Client: Which surface of the target does this nanobody cover?

Consultant: A mostly helical patch, mixing hydrophobic and acidic side chains, together with neighbouring loops. The target is DhaM, the phosphoryl donor subunit of dihydroxyacetone kinase from Alicyclobacillus. All structures and binding effects here are computed predictions, not experimental measurements.

Client: The target sequence is: MDGAGIVIVSHSGKLSTGLAELLHQVAPNVQVAVASASSETLGTSAESIRSAIFEMPQSHHVIVLFDLGSSLLNAEVALELLDSATQARVHLVDAPLVEGAVAAAVALQSGLSWEEAVRQAQSARMTPKIAT

The starting nanobody is: QVQLVESGGGLVQAGGSLRLSCTASGRTSDIDVMAWFRQAPGKERDRVSAILTSEPDTWYHDSVKGRFTISRDNAKNTVYLQMNSLKPEDTAVYYCAAKDLSSRRLSEGRRYWGQGTQVTVSS

A model of the two together, with the target as the first chain:
Amino acid sequence: MDGAGIVIVSHSGKLSTGLAELLHQVAPNVQVAVASASSETLGTSAESIRSAIFEMPQSHHVIVLFDLGSSLLNAEVALELLDSATQARVHLVDAPLVEGAVAAAVALQSGLSWEEAVRQAQSARMTPKIAT
Amino acid sequence: QVQLVESGGGLVQAGGSLRLSCTASGRTSDIDVMAWFRQAPGKERDRVSAILTSEPDTWYHDSVKGRFTISRDNAKNTVYLQMNSLKPEDTAVYYCAAKDLSSRRLSEGRRYWGQGTQVTVSS
């Protein structure tokens, strides 16, 4: 149960698809799925996120990254609509979406654990793009 | 600040039916999800079914799908679990739970629990 994949949750399907393409280029062996948070209802967005989680092998952990706080709400609803075993292997990660997803994907591609991939994604908050 | 009271448990023979009720009181307007959990002797508590409070969406554990139905009556702040075709392995204490997701904090989301109601299924 040591493998992991990445789910990208975004209000924009074009944003999530583009990010998934970037991740495939830098981390070709890491499975990435996309989910929409732009639907009319919490249930519909939650179903999209649950479907993306189930694209991953049941033996894998799932690292979930999201673009906005409202996407986090949708992801939290999705977790409440899962069995406990599946919920235990899904990790909602508070990180900048693009930088965090790249950090997680590269960590996983390099053979690091899912725990380290999560830490790498979270630490992206501390790497400014403009040096002072 | 949310209280949950379950009722409807009891002893029933295999193949029988029971209907559980869970009535919420207190600050219920912030509750986003209600659920039934169960805990068999010596086992961990596990989620059986869930329902959104503002939408008709439901979820069922595979072990109960097709036999159990969750529903709600928002006017009464009550959630029901209709349990049909009961099996001895459904024997457990059933707990109602409610979750407030308004804080948007993973570890700090508030979940409330009822006291539980015993369901015993004999052969």

Numbering is sequential along each chain, with no antibody scheme. The first candidate is Ser54Gly, in the binder's CDR2. What happens?

Consultant: Ser54 only grazes target Leu42. The candidate ranks far worse than the start and has no reliable binding pose. So slight a contact does not explain the loss, though glycine may make the loop too flexible.

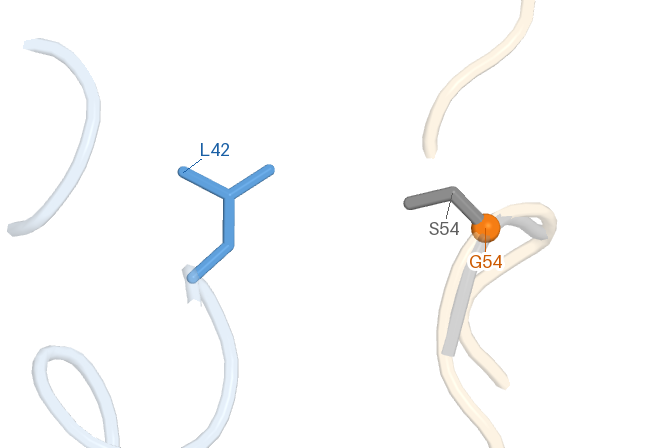
Ser54Gly is overlaid on the earlier pose, with the old side chain gray, the new residue orange and target Leu42 blue. Here and below, any dashes link polar atoms that lie close in one sampled model; the text follows the consensus of the predictions, so the two can differ.

Client: What about Glu55Trp, next door?

Consultant: Glu55 rests against target Thr41 and Leu42 and hydrogen-bonds to the backbone of Leu42 and Gly43. Computed binding goes down sharply, and no convincing pose emerges. Tryptophan is bulky and cannot accept hydrogen bonds as a carboxylate does, which probably costs the hold on this target loop.

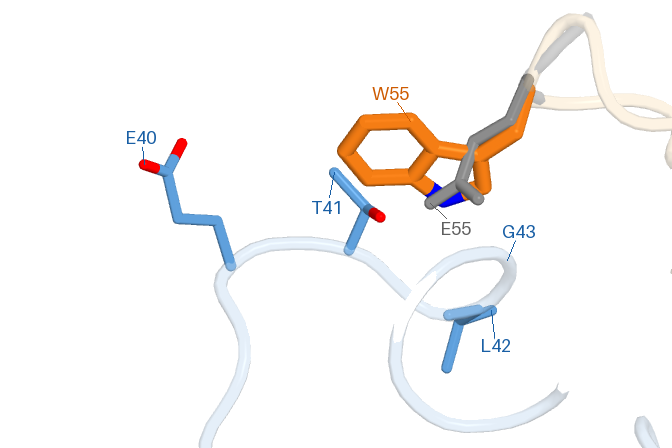
Glu55Trp is overlaid on the earlier pose beside target Thr41, Leu42 and Gly43.

Client: How does Val33Thr fare in CDR1?

Consultant: Val33 lies against target Glu80. This candidate ranks far worse, with its placement uncertain. Threonine has nearly the shape of valine, so the likely trouble is a hydroxyl where a nonpolar methyl fits better.

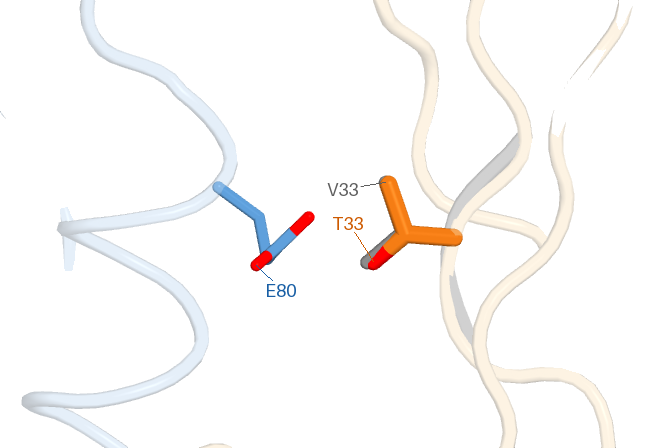
Val33Thr is overlaid on the earlier pose next to target Glu80.

Client: And Trp59His, in CDR2?

Consultant: Trp59 covers target Leu81, Leu82 and Asp83 and hydrogen-bonds to the Leu81 backbone. Computed binding goes far down, leaving no dependable pose. Histidine's smaller, more polar ring may cover those leucines poorly.

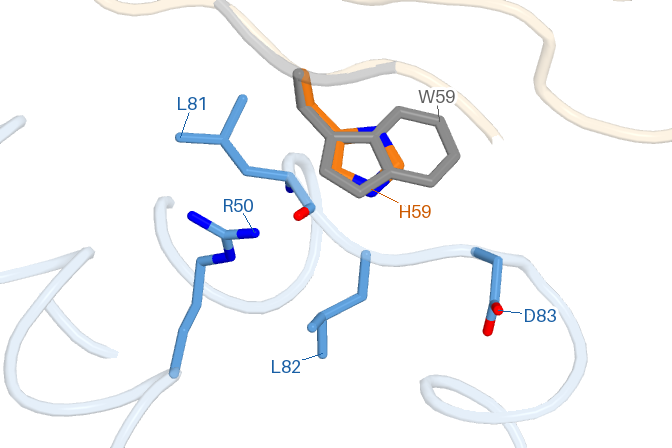
Trp59His is overlaid on the earlier pose by target Leu81, Leu82 and Asp83.

Client: What does Leu106Tyr do in CDR3?

Consultant: Leu106 just brushes target Glu76. With tyrosine the design ranks far worse and cannot be placed with confidence. The original contact offers little explanation, but a large ring might disturb the loop.

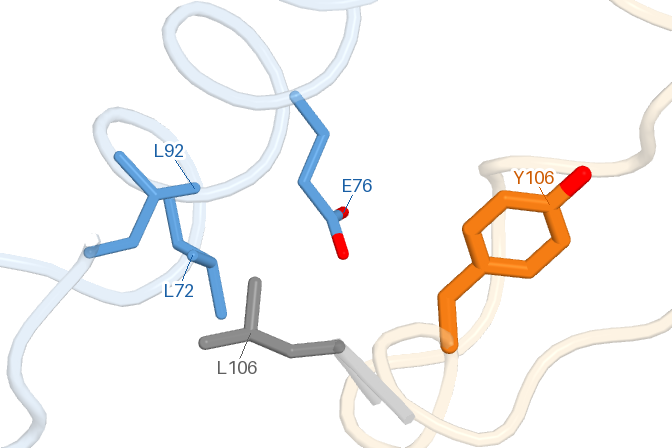
Leu106Tyr is overlaid on the earlier pose near target Leu72 and Glu76.

Client: And Arg104Ile, in the same loop?

Consultant: Arg104 makes only glancing contact with target Leu72 and Glu76. Computed binding goes down steeply, with no clear pose. Isoleucine is hydrophobic and branches near the backbone, and either feature could be awkward at the edge of the interface.

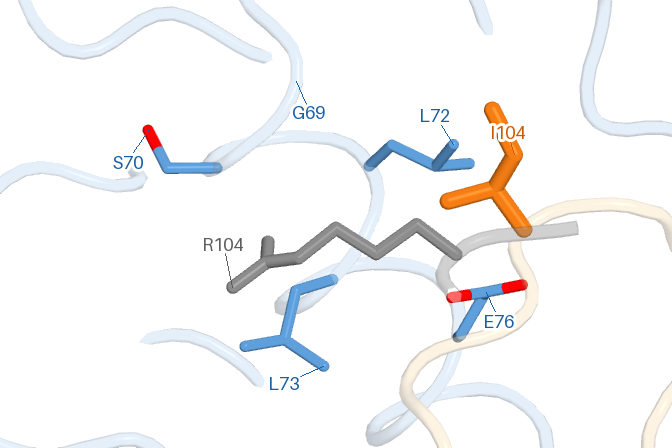
Arg104Ile is overlaid on the earlier pose near target Leu72, Leu73 and Glu76.

Client: Back in CDR2, what comes of Glu55His?

Consultant: This again replaces the glutamate bonded to the backbone of target Leu42 and Gly43. It ranks worse than the start, which is still the best design so far, and its pose is uncertain. Like tryptophan, histidine seems unable to stand in for the carboxylate.

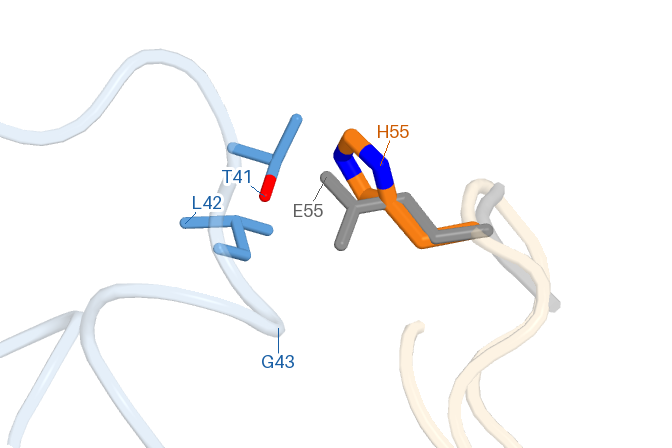
Glu55His is overlaid on the earlier pose beside target Thr41, Leu42 and Gly43.

Client: How about Trp59Tyr?

Consultant: The tryptophan spans target Leu81 to Asp83 and bonds to the Leu81 backbone. The candidate ranks better and becomes the best design so far. Tyr59 keeps that packing but hydrogen-bonds to the backbone of Asp83 instead. In the binder's framework, Asp46 gains a hydrogen bond to the backbone of target Ser84, and Arg47 to that of target Glu80. A ring tipped with a hydroxyl may let this whole region settle more snugly.

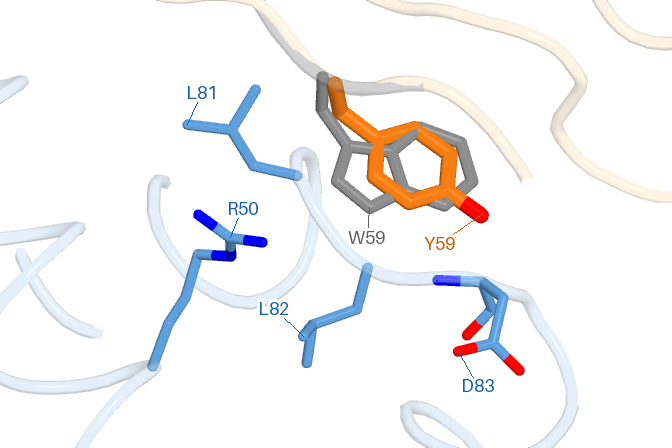
Trp59Tyr is shown with target Leu81, Leu82 and Asp83.

Client: With Tyr59 carried forward, what does Lys99Arg do in CDR3?

Consultant: In this design Lys99 leans on target Glu80. Computed binding goes down. Arg99 keeps the contact and forms a salt bridge with Glu80, so the contacts do not explain the decline. Perhaps the larger group crowds a site that binder Arg47 and Arg111 also approach.

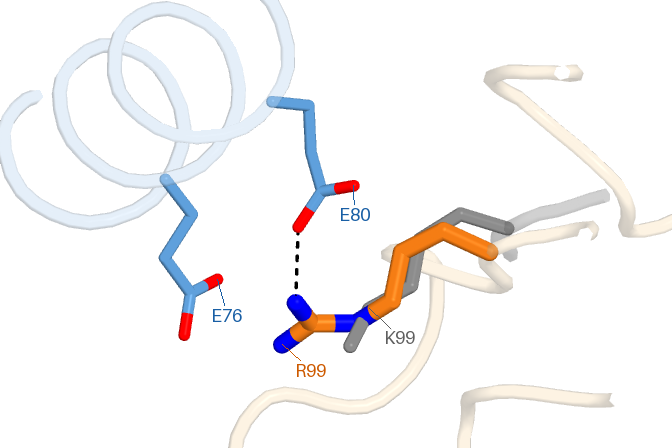
Lys99Arg is shown with target Glu76 and Glu80.

Client: What about Leu52Trp, in CDR2?

Consultant: Leu52 sits against target Val77 and Leu81. The mutation ranks far worse and yields no trustworthy pose. This hydrophobic spot probably has room for leucine but not for a rigid double ring.

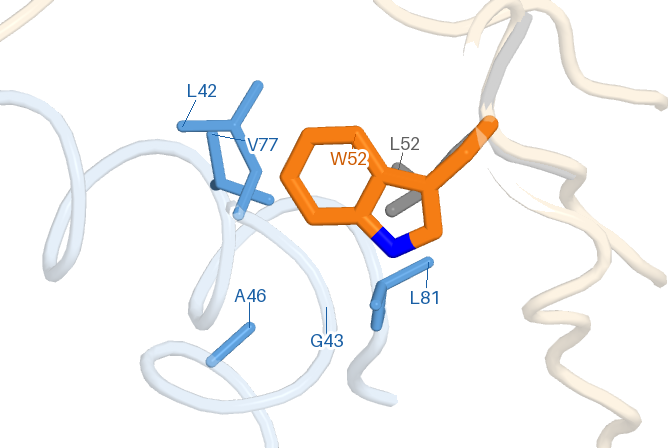
Leu52Trp is overlaid on the earlier pose among target Leu42, Val77 and Leu81.

Client: And Tyr59Asn?

Consultant: Tyr59 lies across target Leu81 to Asp83, bonding to the Asp83 backbone. Computed binding goes down a long way. The nanobody adopts a different pose, with Asn59 against target Leu42 and Leu73. Together with the histidine result, this suggests that the original pose depends on a sizeable aromatic surface here.

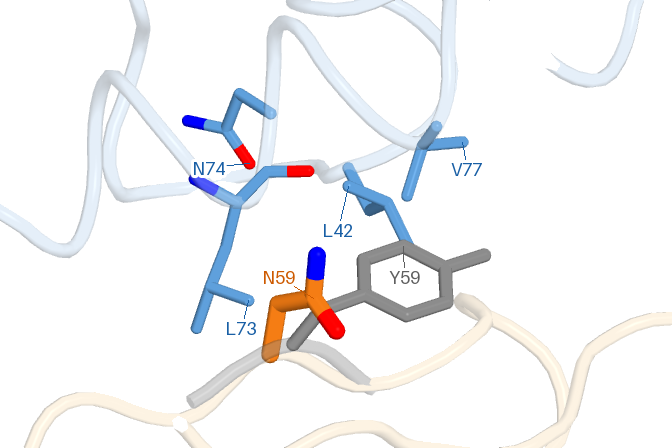
Tyr59Asn is shown near target Leu42 and Leu73, with the old binder overlaid on the new pose.

Client: What happens with Val33Ala?

Consultant: It shortens the valine that touches target Glu80. The design ranks far worse, and its position on the target is unresolved. Removing the branches probably leaves a gap in the packing.

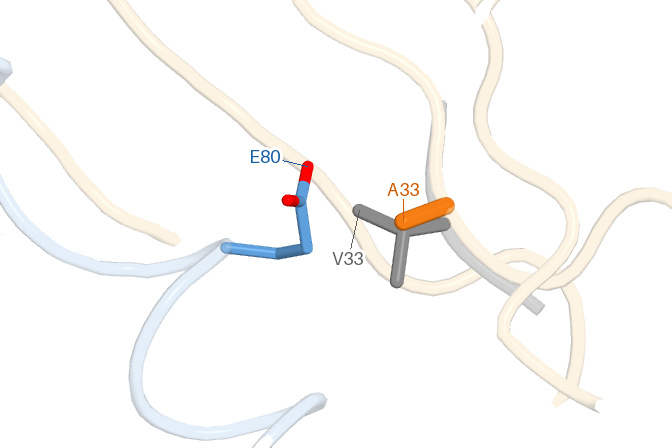
Val33Ala is shown with target Glu80.

Client: And Val33Ile?

Consultant: This lengthens the same valine beside target Glu80. Computed binding goes down, although Ile33 keeps that contact and also reaches target Val77. With smaller, larger and more polar replacements all losing, the position appears closely fitted to valine.

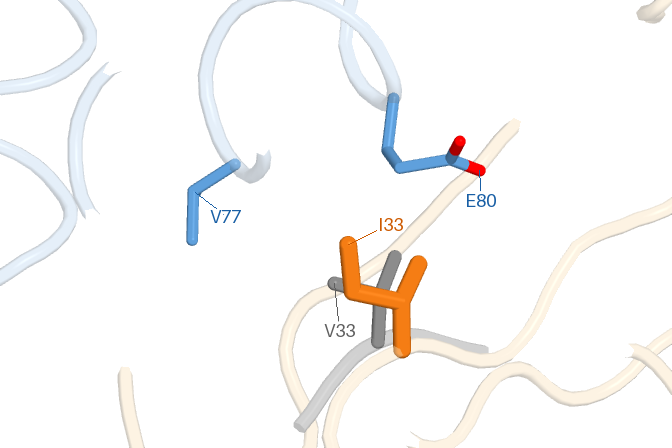
Val33Ile is shown with target Val77 and Glu80.

Client: How does Leu106Glu compare?

Consultant: In the best design so far, Leu106 only skims target Leu72. The candidate ranks about the same, so leucine stays. Glu106 makes no lasting contact with the target, which may be why its charge is tolerated near an acidic surface.

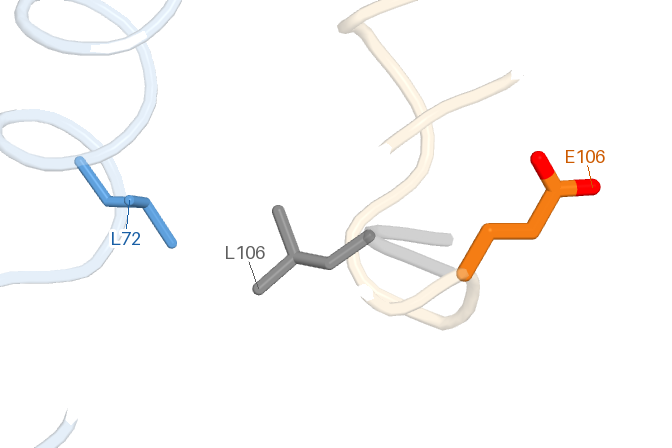
Leu106Glu is shown with target Leu72.

Client: What about Leu101Phe, also in CDR3?

Consultant: Leu101 nestles against target Leu73, Glu76 and Val77 along a helix. Phenylalanine ranks worse. It keeps those partners and adds target Glu80, but a flat ring may match the helix surface less well than leucine does. Touching more residues need not mean a better fit.

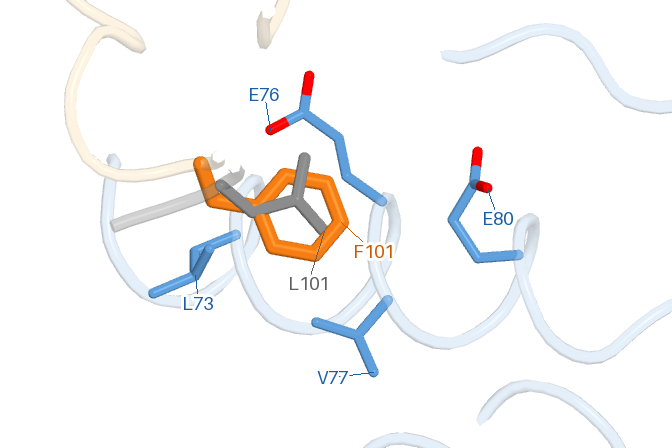
Leu101Phe is shown with target Leu73, Glu76, Val77 and Glu80.

Client: What does Asp57Thr do in CDR2?

Consultant: Asp57 rests on target Gly43. Computed binding goes up, making this the best design so far. Thr57 touches the same glycine, while binder Arg104 gains a salt bridge with target Glu76. Binder Leu52 loses contact with target Leu81, and binder Glu55 with target Thr41. Shedding a negative charge near an acidic target may help, though these scattered shifts leave the cause uncertain.

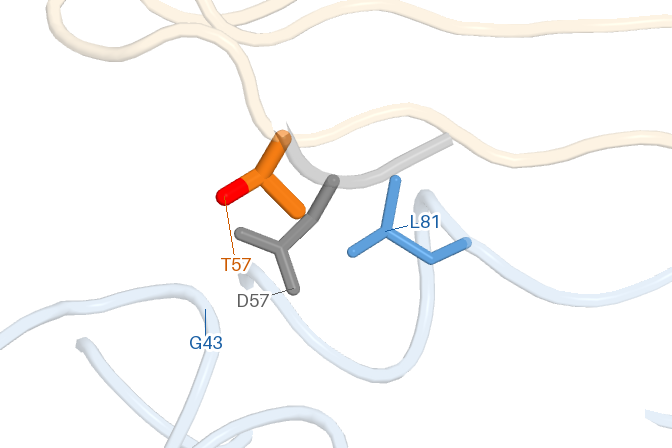
Asp57Thr is shown with target Gly43 and Leu81.

Client: Keeping Thr57 and Tyr59, what comes of Leu106Gly?

Consultant: Leu106 now has no persistent contact with the target. The candidate ranks better and is carried forward. Gly106 has no such contact either, but binder Ser103 comes to rest on target Leu72, and the salt bridge from binder Arg104 to target Glu76 disappears. The benefit is probably indirect: glycine allows backbone shapes that leucine, tyrosine and glutamate disfavor, which may let CDR3 lie better along the helix.

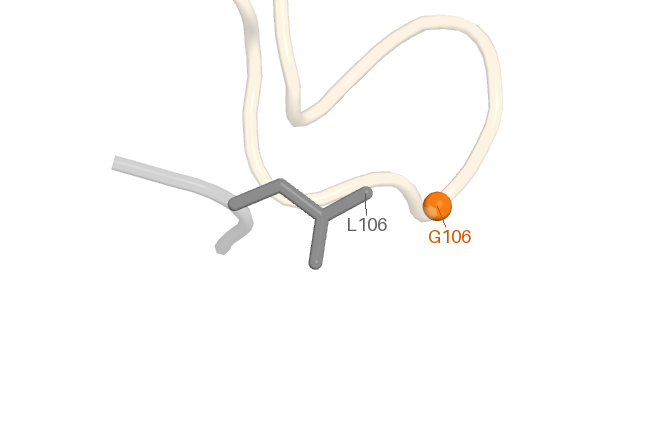
Leu106Gly is shown with the old binder overlaid on the new pose and no target residue near enough to draw.

Client: And Arg104Gln?

Consultant: With Gly106 in place, Arg104 has no stable partner on the target. Computed binding is essentially unchanged, and arginine stays. Gln104 also lacks a partner, and binder Ser103 loses its contact with target Leu72. Positive charge thus seems dispensable here. The earlier isoleucine loss may reflect shape or hydrophobicity, although that candidate has a different background.

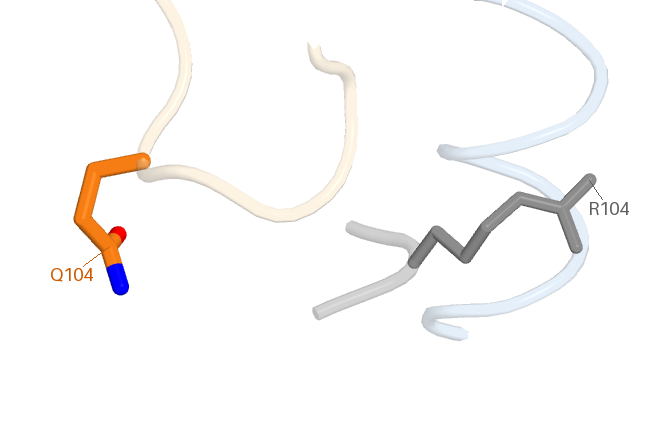
Arg104Gln is shown with the old binder overlaid on the new pose and no target residue within drawing range.

Client: Which design is best overall?

Consultant: The one combining Trp59Tyr, Asp57Thr and Leu106Gly. It ranks far better than the start, and its interface is predicted with confidence.

Its sequence is: QVQLVESGGGLVQAGGSLRLSCTASGRTSDIDVMAWFRQAPGKERDRVSAILTSEPTTYYHDSVKGRFTISRDNAKNTVYLQMNSLKPEDTAVYYCAAKDLSSRRGSEGRRYWGQGTQVTVSS

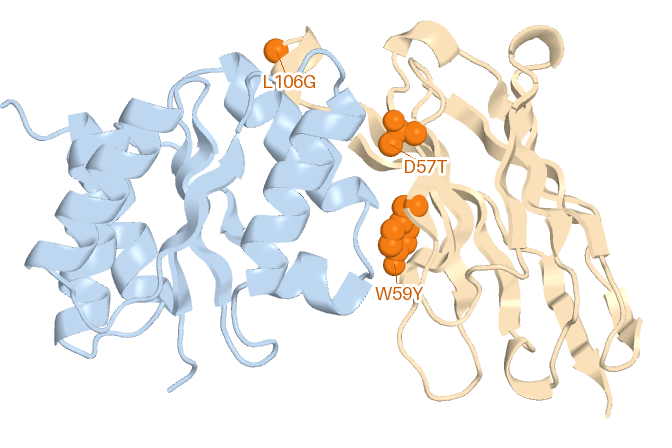
The final complex shows the target in pale blue and the binder in pale orange, with orange spheres marking the mutated residues.

Client: So what does this target want from a binder?

Consultant: The predictions favor a binder that surrounds target Glu80, with salt bridges from Arg47 and Arg111 and packing from Val33 and Lys99. The framework matters to this pose: binder Asp46 hydrogen-bonds to target Ser84, and binder Arg47 to target Gln87 and nearby backbone.

On the hydrophobic stretch around target Val77, they favor leucines at binder positions 52 and 101. The target's loops offer backbone hydrogen bonds, met by binder Glu55 at Leu42 and Gly43 and by binder Tyr59 at Asp83, with the tyrosine ring also covering target Leu81 and Leu82. Neutral threonine is preferred to aspartate at binder position 57. Glycine is preferred at 106, in a CDR3 whose Ser102 and Ser103 hydrogen-bond to target Glu76.

In the binder, the predictions argue against aromatic replacements at 52, 55, 101 and 106, smaller polar residues at 59, glycine at 54, arginine at 99, isoleucine at 104, and changing the size or polarity of Val33. Overall, they favor closely fitting side chains and well-placed hydrogen bonds over added bulk.